Scientist: The target is a bacterial MSMEG_0570 family protein: MPETHMEIRWPDQSTESCYSPSTVIGEYLQAGKDYPLAEFVERCDQALNEASERVRKKYGYACSAASDQNEHIKRQAAKQPAGQVNVLRIHS

The binder starts as this nanobody: QVQLQESGGGLVQAGGSLRLSCAASGFTVRTYIMGWYRQAPGKEREFVAAILTAGFTLYADSVKGRFTISRDNAKNTVYLQMNSLKPEDTAVYYCAAHDLRYRDSEEYWGQGTQVTVSS

Computed backbone of the complex, before any changes:
């Protein structure tokens, strides 16, 4: 499965690149859109859990990178002010 | 039919506590983003707190450390524990449910419960 990278800007204007082991994150989030912080976190949680499950079914091992990315997103979101997350780019 | 009923509002002195409840019917709170919002007179409705489907919580900066959102799936109810209340917390508090499982999000709102914090 092609790996996917998602570039985002947090409500505090900081930017980072988020990793997904599959393209499924593009089914939950769209480049060029803003999402309320709670919605962004929920969509990431669903996307990364599905991506991890696809890796497990195809290769037979748990994807620690997907779960690590998901926990990182949650930790960062808890530190953010209320506001929007901008999805700048999604690329494989 | 989806319905949300808030309760627990009232008049309280600054520094006091209240617990708001939001009883849901017509859907399971576990599968929705559940949130609390508030609106003071003459102001825009603002985000207070949310609990995501997997249980992760988020708070507005103005209430962090003072307010706690929680969910009781068995009672299909969401709570907002409000401690160390300040006069600026005076507002109508609304419970909301957001369904993001579909492309078009659905949102549902309660009728609101008044919280008044006297100095």
């Amino acid at each position: 499965m092609p790996e996917t990278h998602m570039e985002i800007r947090w409500p505090d204007q900081s930017t980072e690149s988020c990793y997904s082991p599959s393209t499924v994150i593009g089914e939950y989030l769209q480049a060029g859109k803003d999402y309320p912080l709670a919605e962004f976190v929920e969509r990431c949680d669903q996307a990364l859990n599905e991506a991890s499950e696809r890796v497990r079914k195809k290769y037979g091992y748990a994807c620690s990178a997907a779960s690590d990315q998901n926990e990182h997103i949650k930790r960062q979101a808890a530190k953010q002010p209320a506001g929007q997350v901008n999805v700048l780019r999604i690329h494989s | 039919q989806v319905q949300l009923q808030e309760s627990g509002g009232g008049l309280v002195q600054a520094g006091g506590s209240l617990r708001l409840s939001c009883a849901a019917s017509g859907f399971t709170v576990r599968t929705y983003i559940m949130g609390w919002y508030r609106q003071a007179p003459g102001k825009e409705r603002e985000f207070v707190a949310a609990i995501l489907t997997a249980g992760f919580t988020l708070y507005a900066d103005s209430v962090k450390g003072r307010f706690t959102i929680s969910r009781d799936n068995a009672k299909n109810t969401v709570y907002l524990q409000m401690n160390s209340l300040k006069p600026e917390d005076t507002a109508v508090y609304y419970c909301a449910a957001h369904d993001l499982r579909y492309r078009d999000s659905e949102e549902y709102w309660g009728q609101g419960t008044q919280v008044t914090v006297s100095s």

Where do they meet?

Colleague: On a largely helical, acidic surface. Binder Ile33, Leu52, Thr53 and Leu100 surround target Glu42, while binder Phe56 and Leu58 cover a neighboring patch including target Val41 and Ala77. Numbering is sequential along each chain, without an antibody scheme. All structures and binding outcomes here are computed predictions, not measurements.

Scientist: With the starting nanobody as the reference, what does p.Thr53Lys/p.Leu100His do?

Colleague: It is predicted to destabilize the complex greatly. Binder Thr53 hydrogen-bonds to target Glu42, and binder Leu100 rests against target Glu39 and Glu42. The variant has no reliable placement, so its contacts are unknown.

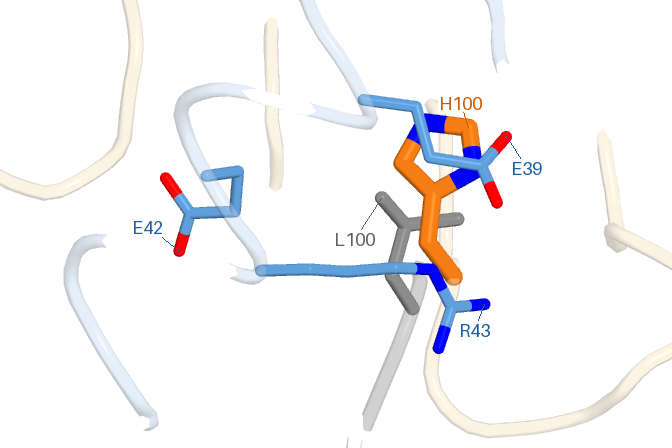
p.Leu100His overlaid on the reference pose near target Glu39, Glu42 and Arg43, with the old side chain gray, the new orange and target residues blue. Throughout, dashed lines are the polar contacts of just the one model drawn; a bond that most other predictions lack is treated as absent in the text.

Scientist: And p.Leu58Trp/p.Leu100Phe?

Colleague: Strong destabilization is predicted, with no dependable pose. Binder Leu58 fits against target Leu37, Ala38 and Ala77, where tryptophan may be too bulky.

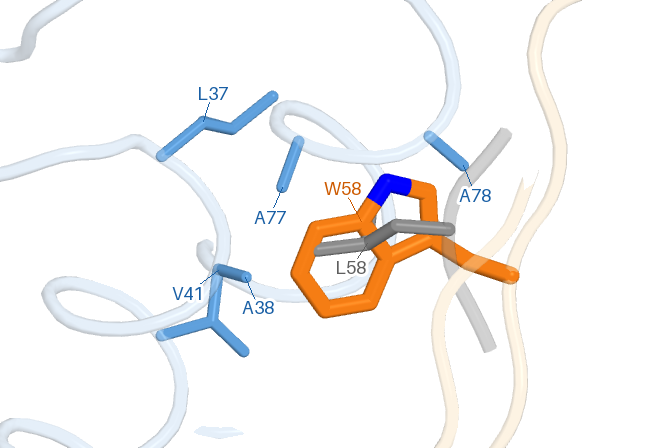
p.Leu58Trp beside target Leu37, Ala38 and Ala77.

Scientist: What about p.Phe56Thr/p.Leu58Tyr?

Colleague: The complex is predicted to be far less stable. The binder loses the ring lying against target Val41 and Lys74 and enlarges position 58, leaving its placement uncertain.

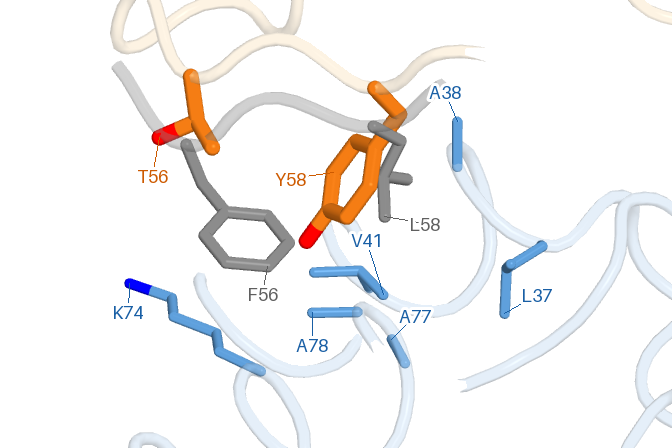
p.Phe56Thr/p.Leu58Tyr near target Val41, Lys74 and Ala77.

Scientist: How does p.Thr53Arg/p.Leu58Trp fare?

Colleague: It is predicted to destabilize the complex severely. Arginine could in principle pair with target Glu42, but no trustworthy pose supports that.

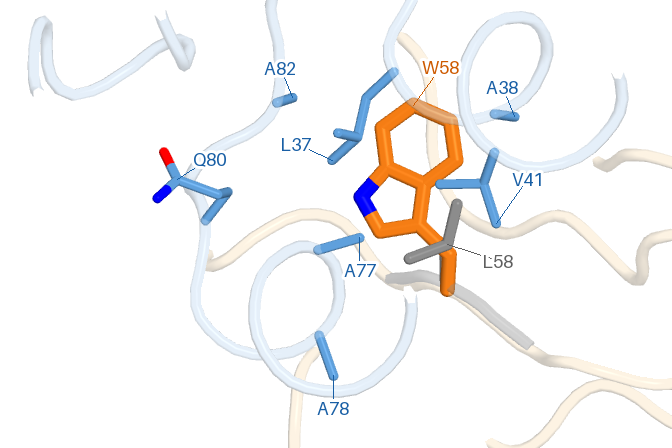
p.Leu58Trp overlaid on the reference pose near target Leu37, Ala38 and Ala77.

Scientist: And p.Phe56Leu/p.Leu58Phe?

Colleague: Predicted stability falls sharply, and the pose is unresolved. Both binder positions stay hydrophobic, suggesting that shape matters too.

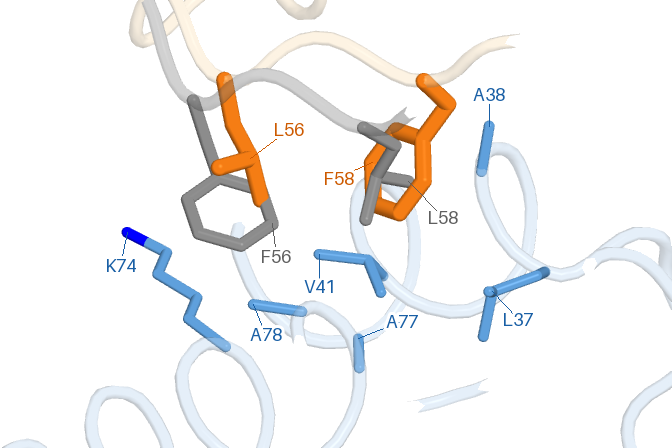
p.Phe56Leu/p.Leu58Phe beside target Ala38, Val41 and Lys74.

Scientist: What follows from p.Leu52Phe/p.Thr53Asn/p.Leu58Lys?

Colleague: A large predicted destabilization, without a settled pose. Binder Leu52 nestles against target Ala38, Val41 and Glu42. A ring might crowd them, while lysine at binder position 58 could bury a charge.

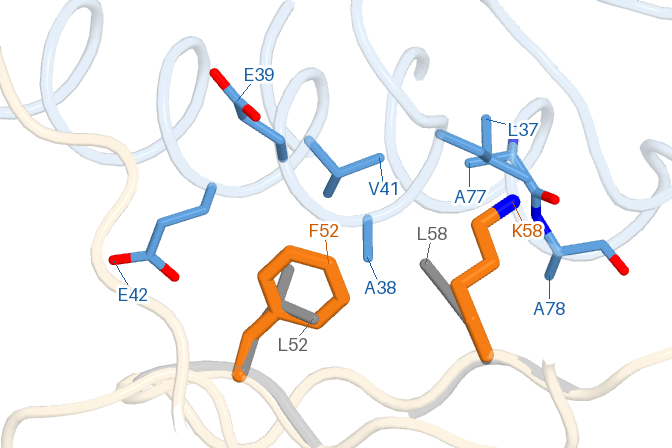
p.Leu52Phe/p.Leu58Lys overlaid on the reference pose near target Leu37, Ala38 and Val41.

Scientist: What about p.Thr53Ile/p.Phe56Arg?

Colleague: This is predicted to destabilize the complex heavily. The new contacts are uncertain, but isoleucine has no hydroxyl for target Glu42, and arginine might repel target Lys74.

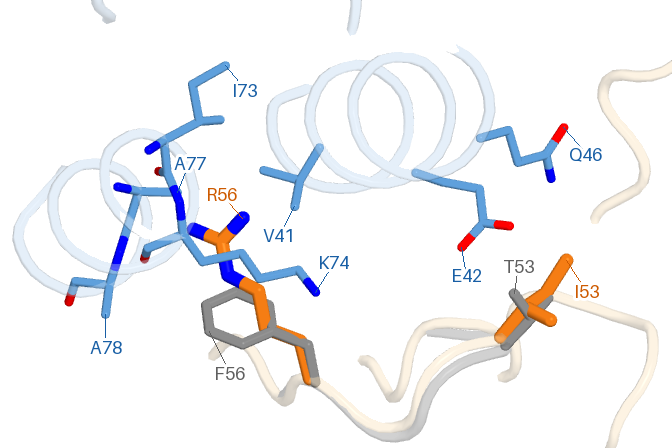
p.Thr53Ile/p.Phe56Arg overlaid on the reference pose near target Glu42 and Lys74.

Scientist: And p.Leu52His/p.Leu58Ile?

Colleague: A much less stable complex is predicted, with no clear docking arrangement. Added polarity or altered branching may disturb the fit around target Ala38, which both leucines touch.

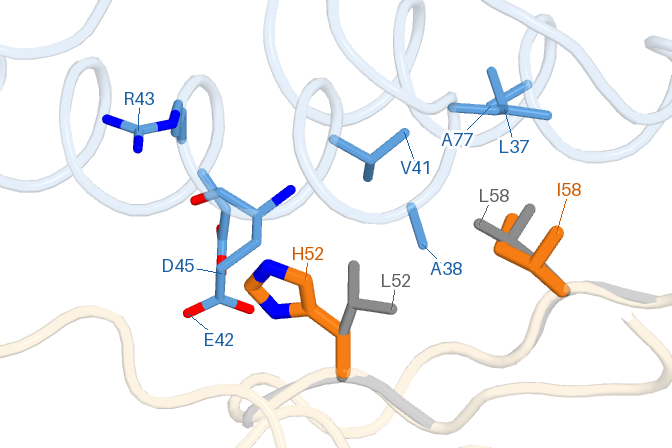
p.Leu52His/p.Leu58Ile overlaid on the reference pose near target Ala38, Val41 and Ala77.

Scientist: How about p.Leu52Asn/p.Thr53His?

Colleague: Major destabilization is predicted. The variant cannot be placed reliably, perhaps because both nonpolar packing and hydrogen bonding around target Glu42 are disturbed.

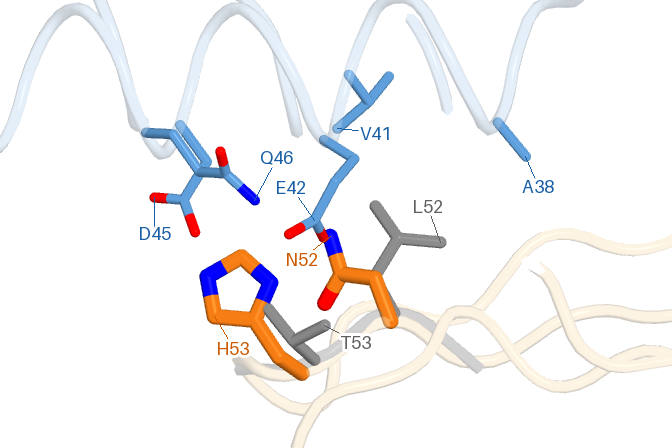
p.Leu52Asn/p.Thr53His overlaid on the reference pose near target Val41 and Glu42.

Scientist: What does p.Ala54Ser/p.Tyr102Arg do?

Colleague: It is predicted to stabilize the complex greatly, and becomes the reference. In the binder's CDR3 loop, Tyr102 has no lasting contact. Arg102 lies against target Glu27 and Tyr28, forms salt bridges with target Glu27 and Glu50, and makes a backbone hydrogen bond to target Arg43, although target Arg54 puts a like charge nearby.

Binder Arg101 and Arg103 gain hydrogen bonds to target Arg43 and Gly26, respectively. Binder Ser54, like alanine, only grazes the surface, and binder Phe56 leaves target Val41. Engaging CDR3 probably explains the gain, though neither change is isolated.

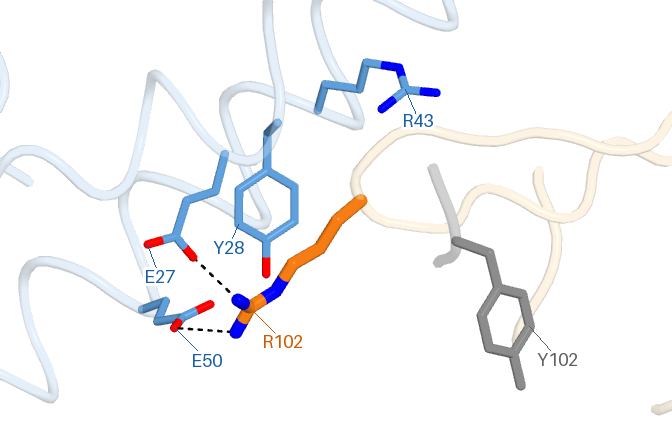
p.Tyr102Arg near target Glu27, Tyr28, Arg43 and Glu50, with the old binder overlaid on the new pose.

Scientist: And p.Ser54Asp/p.Leu58Met?

Colleague: The prediction is severe destabilization, with no credible pose. Aspartate might repel target Asp45, and flexible methionine may fit less snugly than leucine.

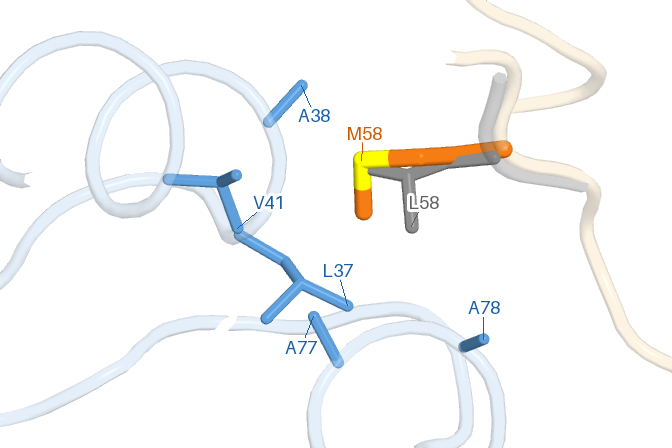
p.Leu58Met beside target Leu37, Ala38 and Ala77.

Scientist: What about p.Ile33His/p.Thr53Arg/p.Phe56Tyr?

Colleague: Together they are predicted to destabilize the complex greatly. They replace side chains touching target Glu42 and Lys74, but an uncertain pose leaves the cause open.

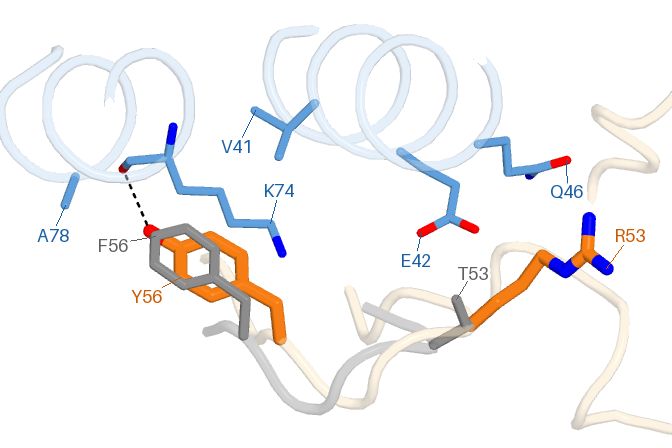
p.Thr53Arg/p.Phe56Tyr near target Glu42 and Lys74.

Scientist: How does p.Ala50Ile/p.Arg102Tyr fare?

Colleague: Predicted stability drops steeply. Binder Ile50 presses against target Ala38, which alanine only brushes, but binder Tyr102 has no persistent contact in place of arginine's salt bridges. Despite some new packing elsewhere, binder Leu58 loses target Leu37 and Ala38, and binder Lys64 loses its hydrogen bond to the target Ala78 backbone. Either change could be responsible.

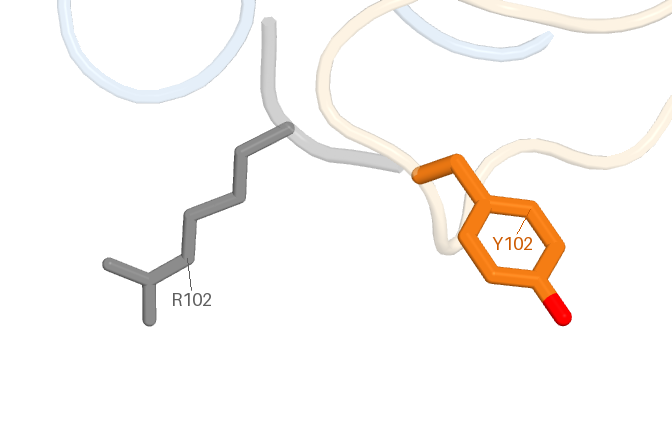
p.Arg102Tyr, with the old binder overlaid on the new pose and no target residue close enough to draw.

Scientist: And p.Asp99Gln/p.Leu100Ile?

Colleague: This variant is predicted to stabilize the complex and becomes the reference. Binder Ile100 keeps leucine's contacts with target Glu39 and Glu42 and adds target Arg43 and Gln46. Binder Arg103 gains backbone pairing with target Glu27 and contact with target Tyr28, while binder Arg101 loses its hydrogen bond. Neither residue at binder position 99 holds a contact, though removing negative charge may suit this acidic surface.

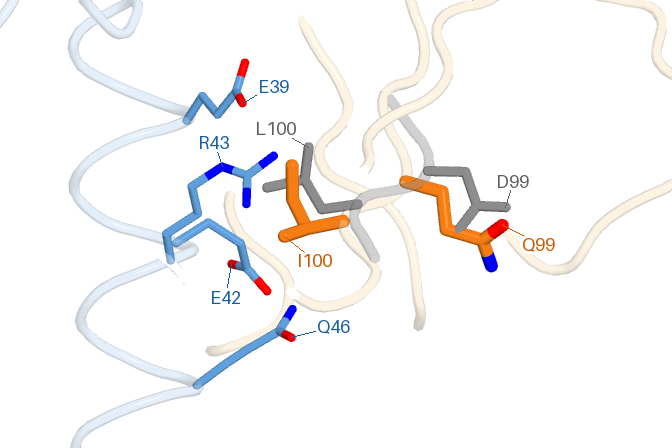
p.Asp99Gln/p.Leu100Ile near target Glu39, Glu42, Arg43 and Gln46.

Scientist: What does p.Leu58Val/p.Ser105Tyr do?

Colleague: Destabilization is predicted. Binder position 58 trades target Ala77 for Leu37, and binder Tyr105 leans on target Glu39, which serine merely skims. Binder Lys64 and Asp104 lose hydrogen bonds to target Ala78 and Arg43, respectively, which may outweigh the added packing.

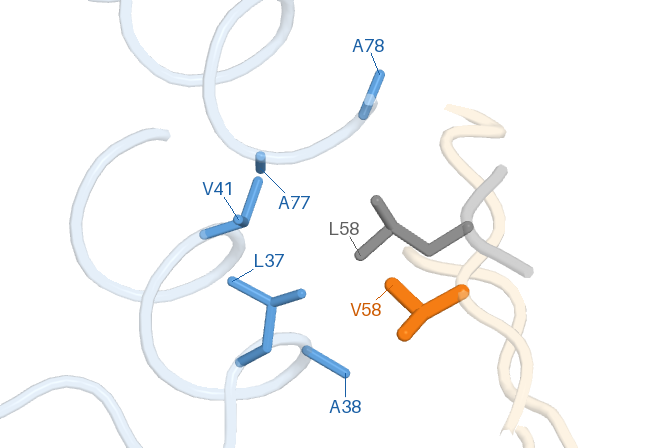
p.Leu58Val beside target Leu37, Ala38 and Ala77.

Scientist: What about p.Tyr32Arg/p.His98Lys/p.Arg102Tyr?

Colleague: The combination is predicted to stabilize the complex, making it the reference. Binder Lys98 forms a salt bridge with target Glu39, where histidine has no lasting contact. Binder position 32 stays unengaged. Binder Tyr102 gives up arginine's salt bridges and its closeness to positive target Arg54, but retains packing with target Glu27 and Tyr28 and the backbone bond to target Arg43. Whether this tyrosine engages apparently depends on the surrounding sequence.

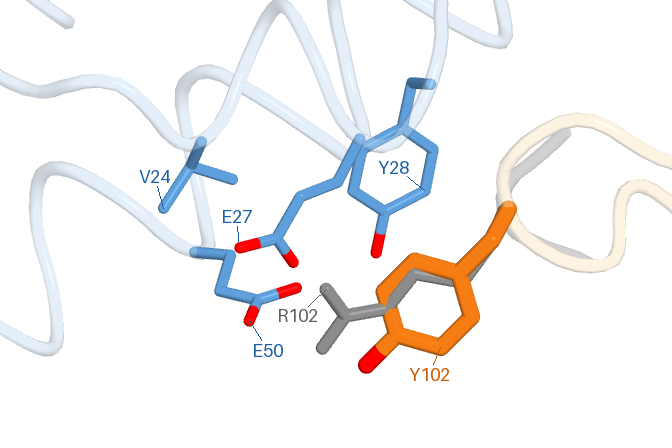
p.Arg102Tyr near target Glu27, Tyr28 and Glu50.

Scientist: And p.Ile33Thr/p.Ser105Asn?

Colleague: It is predicted to destabilize the complex. Binder Thr33 and Asn105 hydrogen-bond to target Glu42 and Glu39, respectively, but isoleucine's packing against those glutamates disappears, as does binder Lys98's salt bridge. The new bonds seem insufficient compensation.

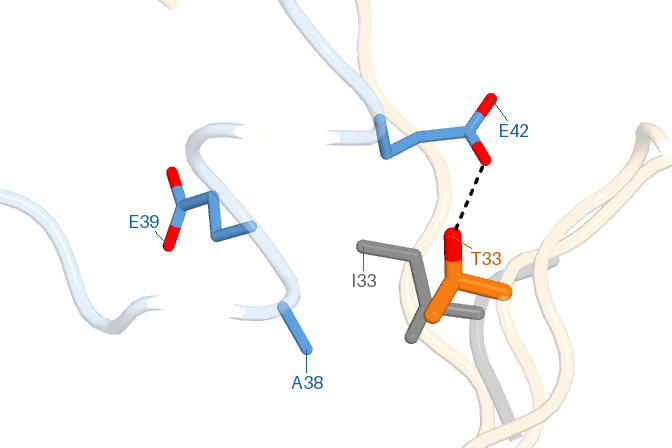
p.Ile33Thr beside target Ala38, Glu39 and Glu42.

Scientist: Which design is best overall?

Colleague: The one carrying p.Tyr32Arg/p.Ala54Ser/p.His98Lys/p.Asp99Gln/p.Leu100Ile, with a confidently modeled interface and far greater predicted stability than the starting complex: QVQLQESGGGLVQAGGSLRLSCAASGFTVRTRIMGWYRQAPGKEREFVAAILTSGFTLYADSVKGRFTISRDNAKNTVYLQMNSLKPEDTAVYYCAAKQIRYRDSEEYWGQGTQVTVSS

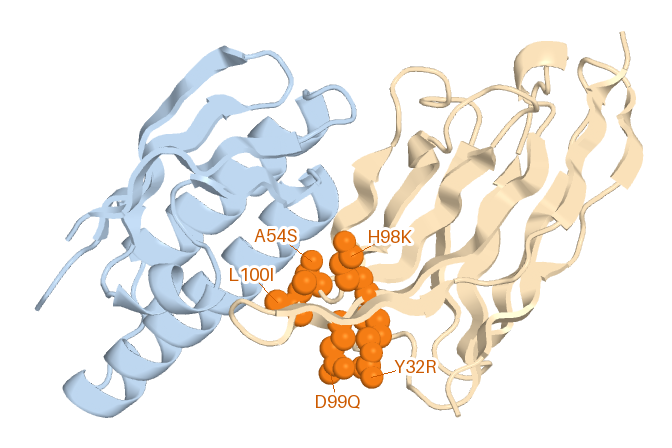
The final complex, with the target pale blue, the binder pale orange and side chains differing from the start as orange spheres.

Scientist: So what does this target want from a binder?

Colleague: The predictions favor keeping the binder's hydrophobic Ile33, Leu52, Phe56 and Leu58 against the helices, its Thr53 hydroxyl at target Glu42, and its Lys64 at the target Ala78 backbone. They also favor an engaged CDR3: positive Lys98 for target Glu39, branched Ile100 for target Tyr28, Glu39, Arg43 and Gln46, and arginine or, in the right context, tyrosine at 102, with backbone hydrogen bonds involving binder positions 102 to 104.

They disfavor replacing binder Leu58 or Thr53, or trading packing and a salt bridge for new hydrogen bonds. Because every variant combines changes, these preferences at single positions remain inferences.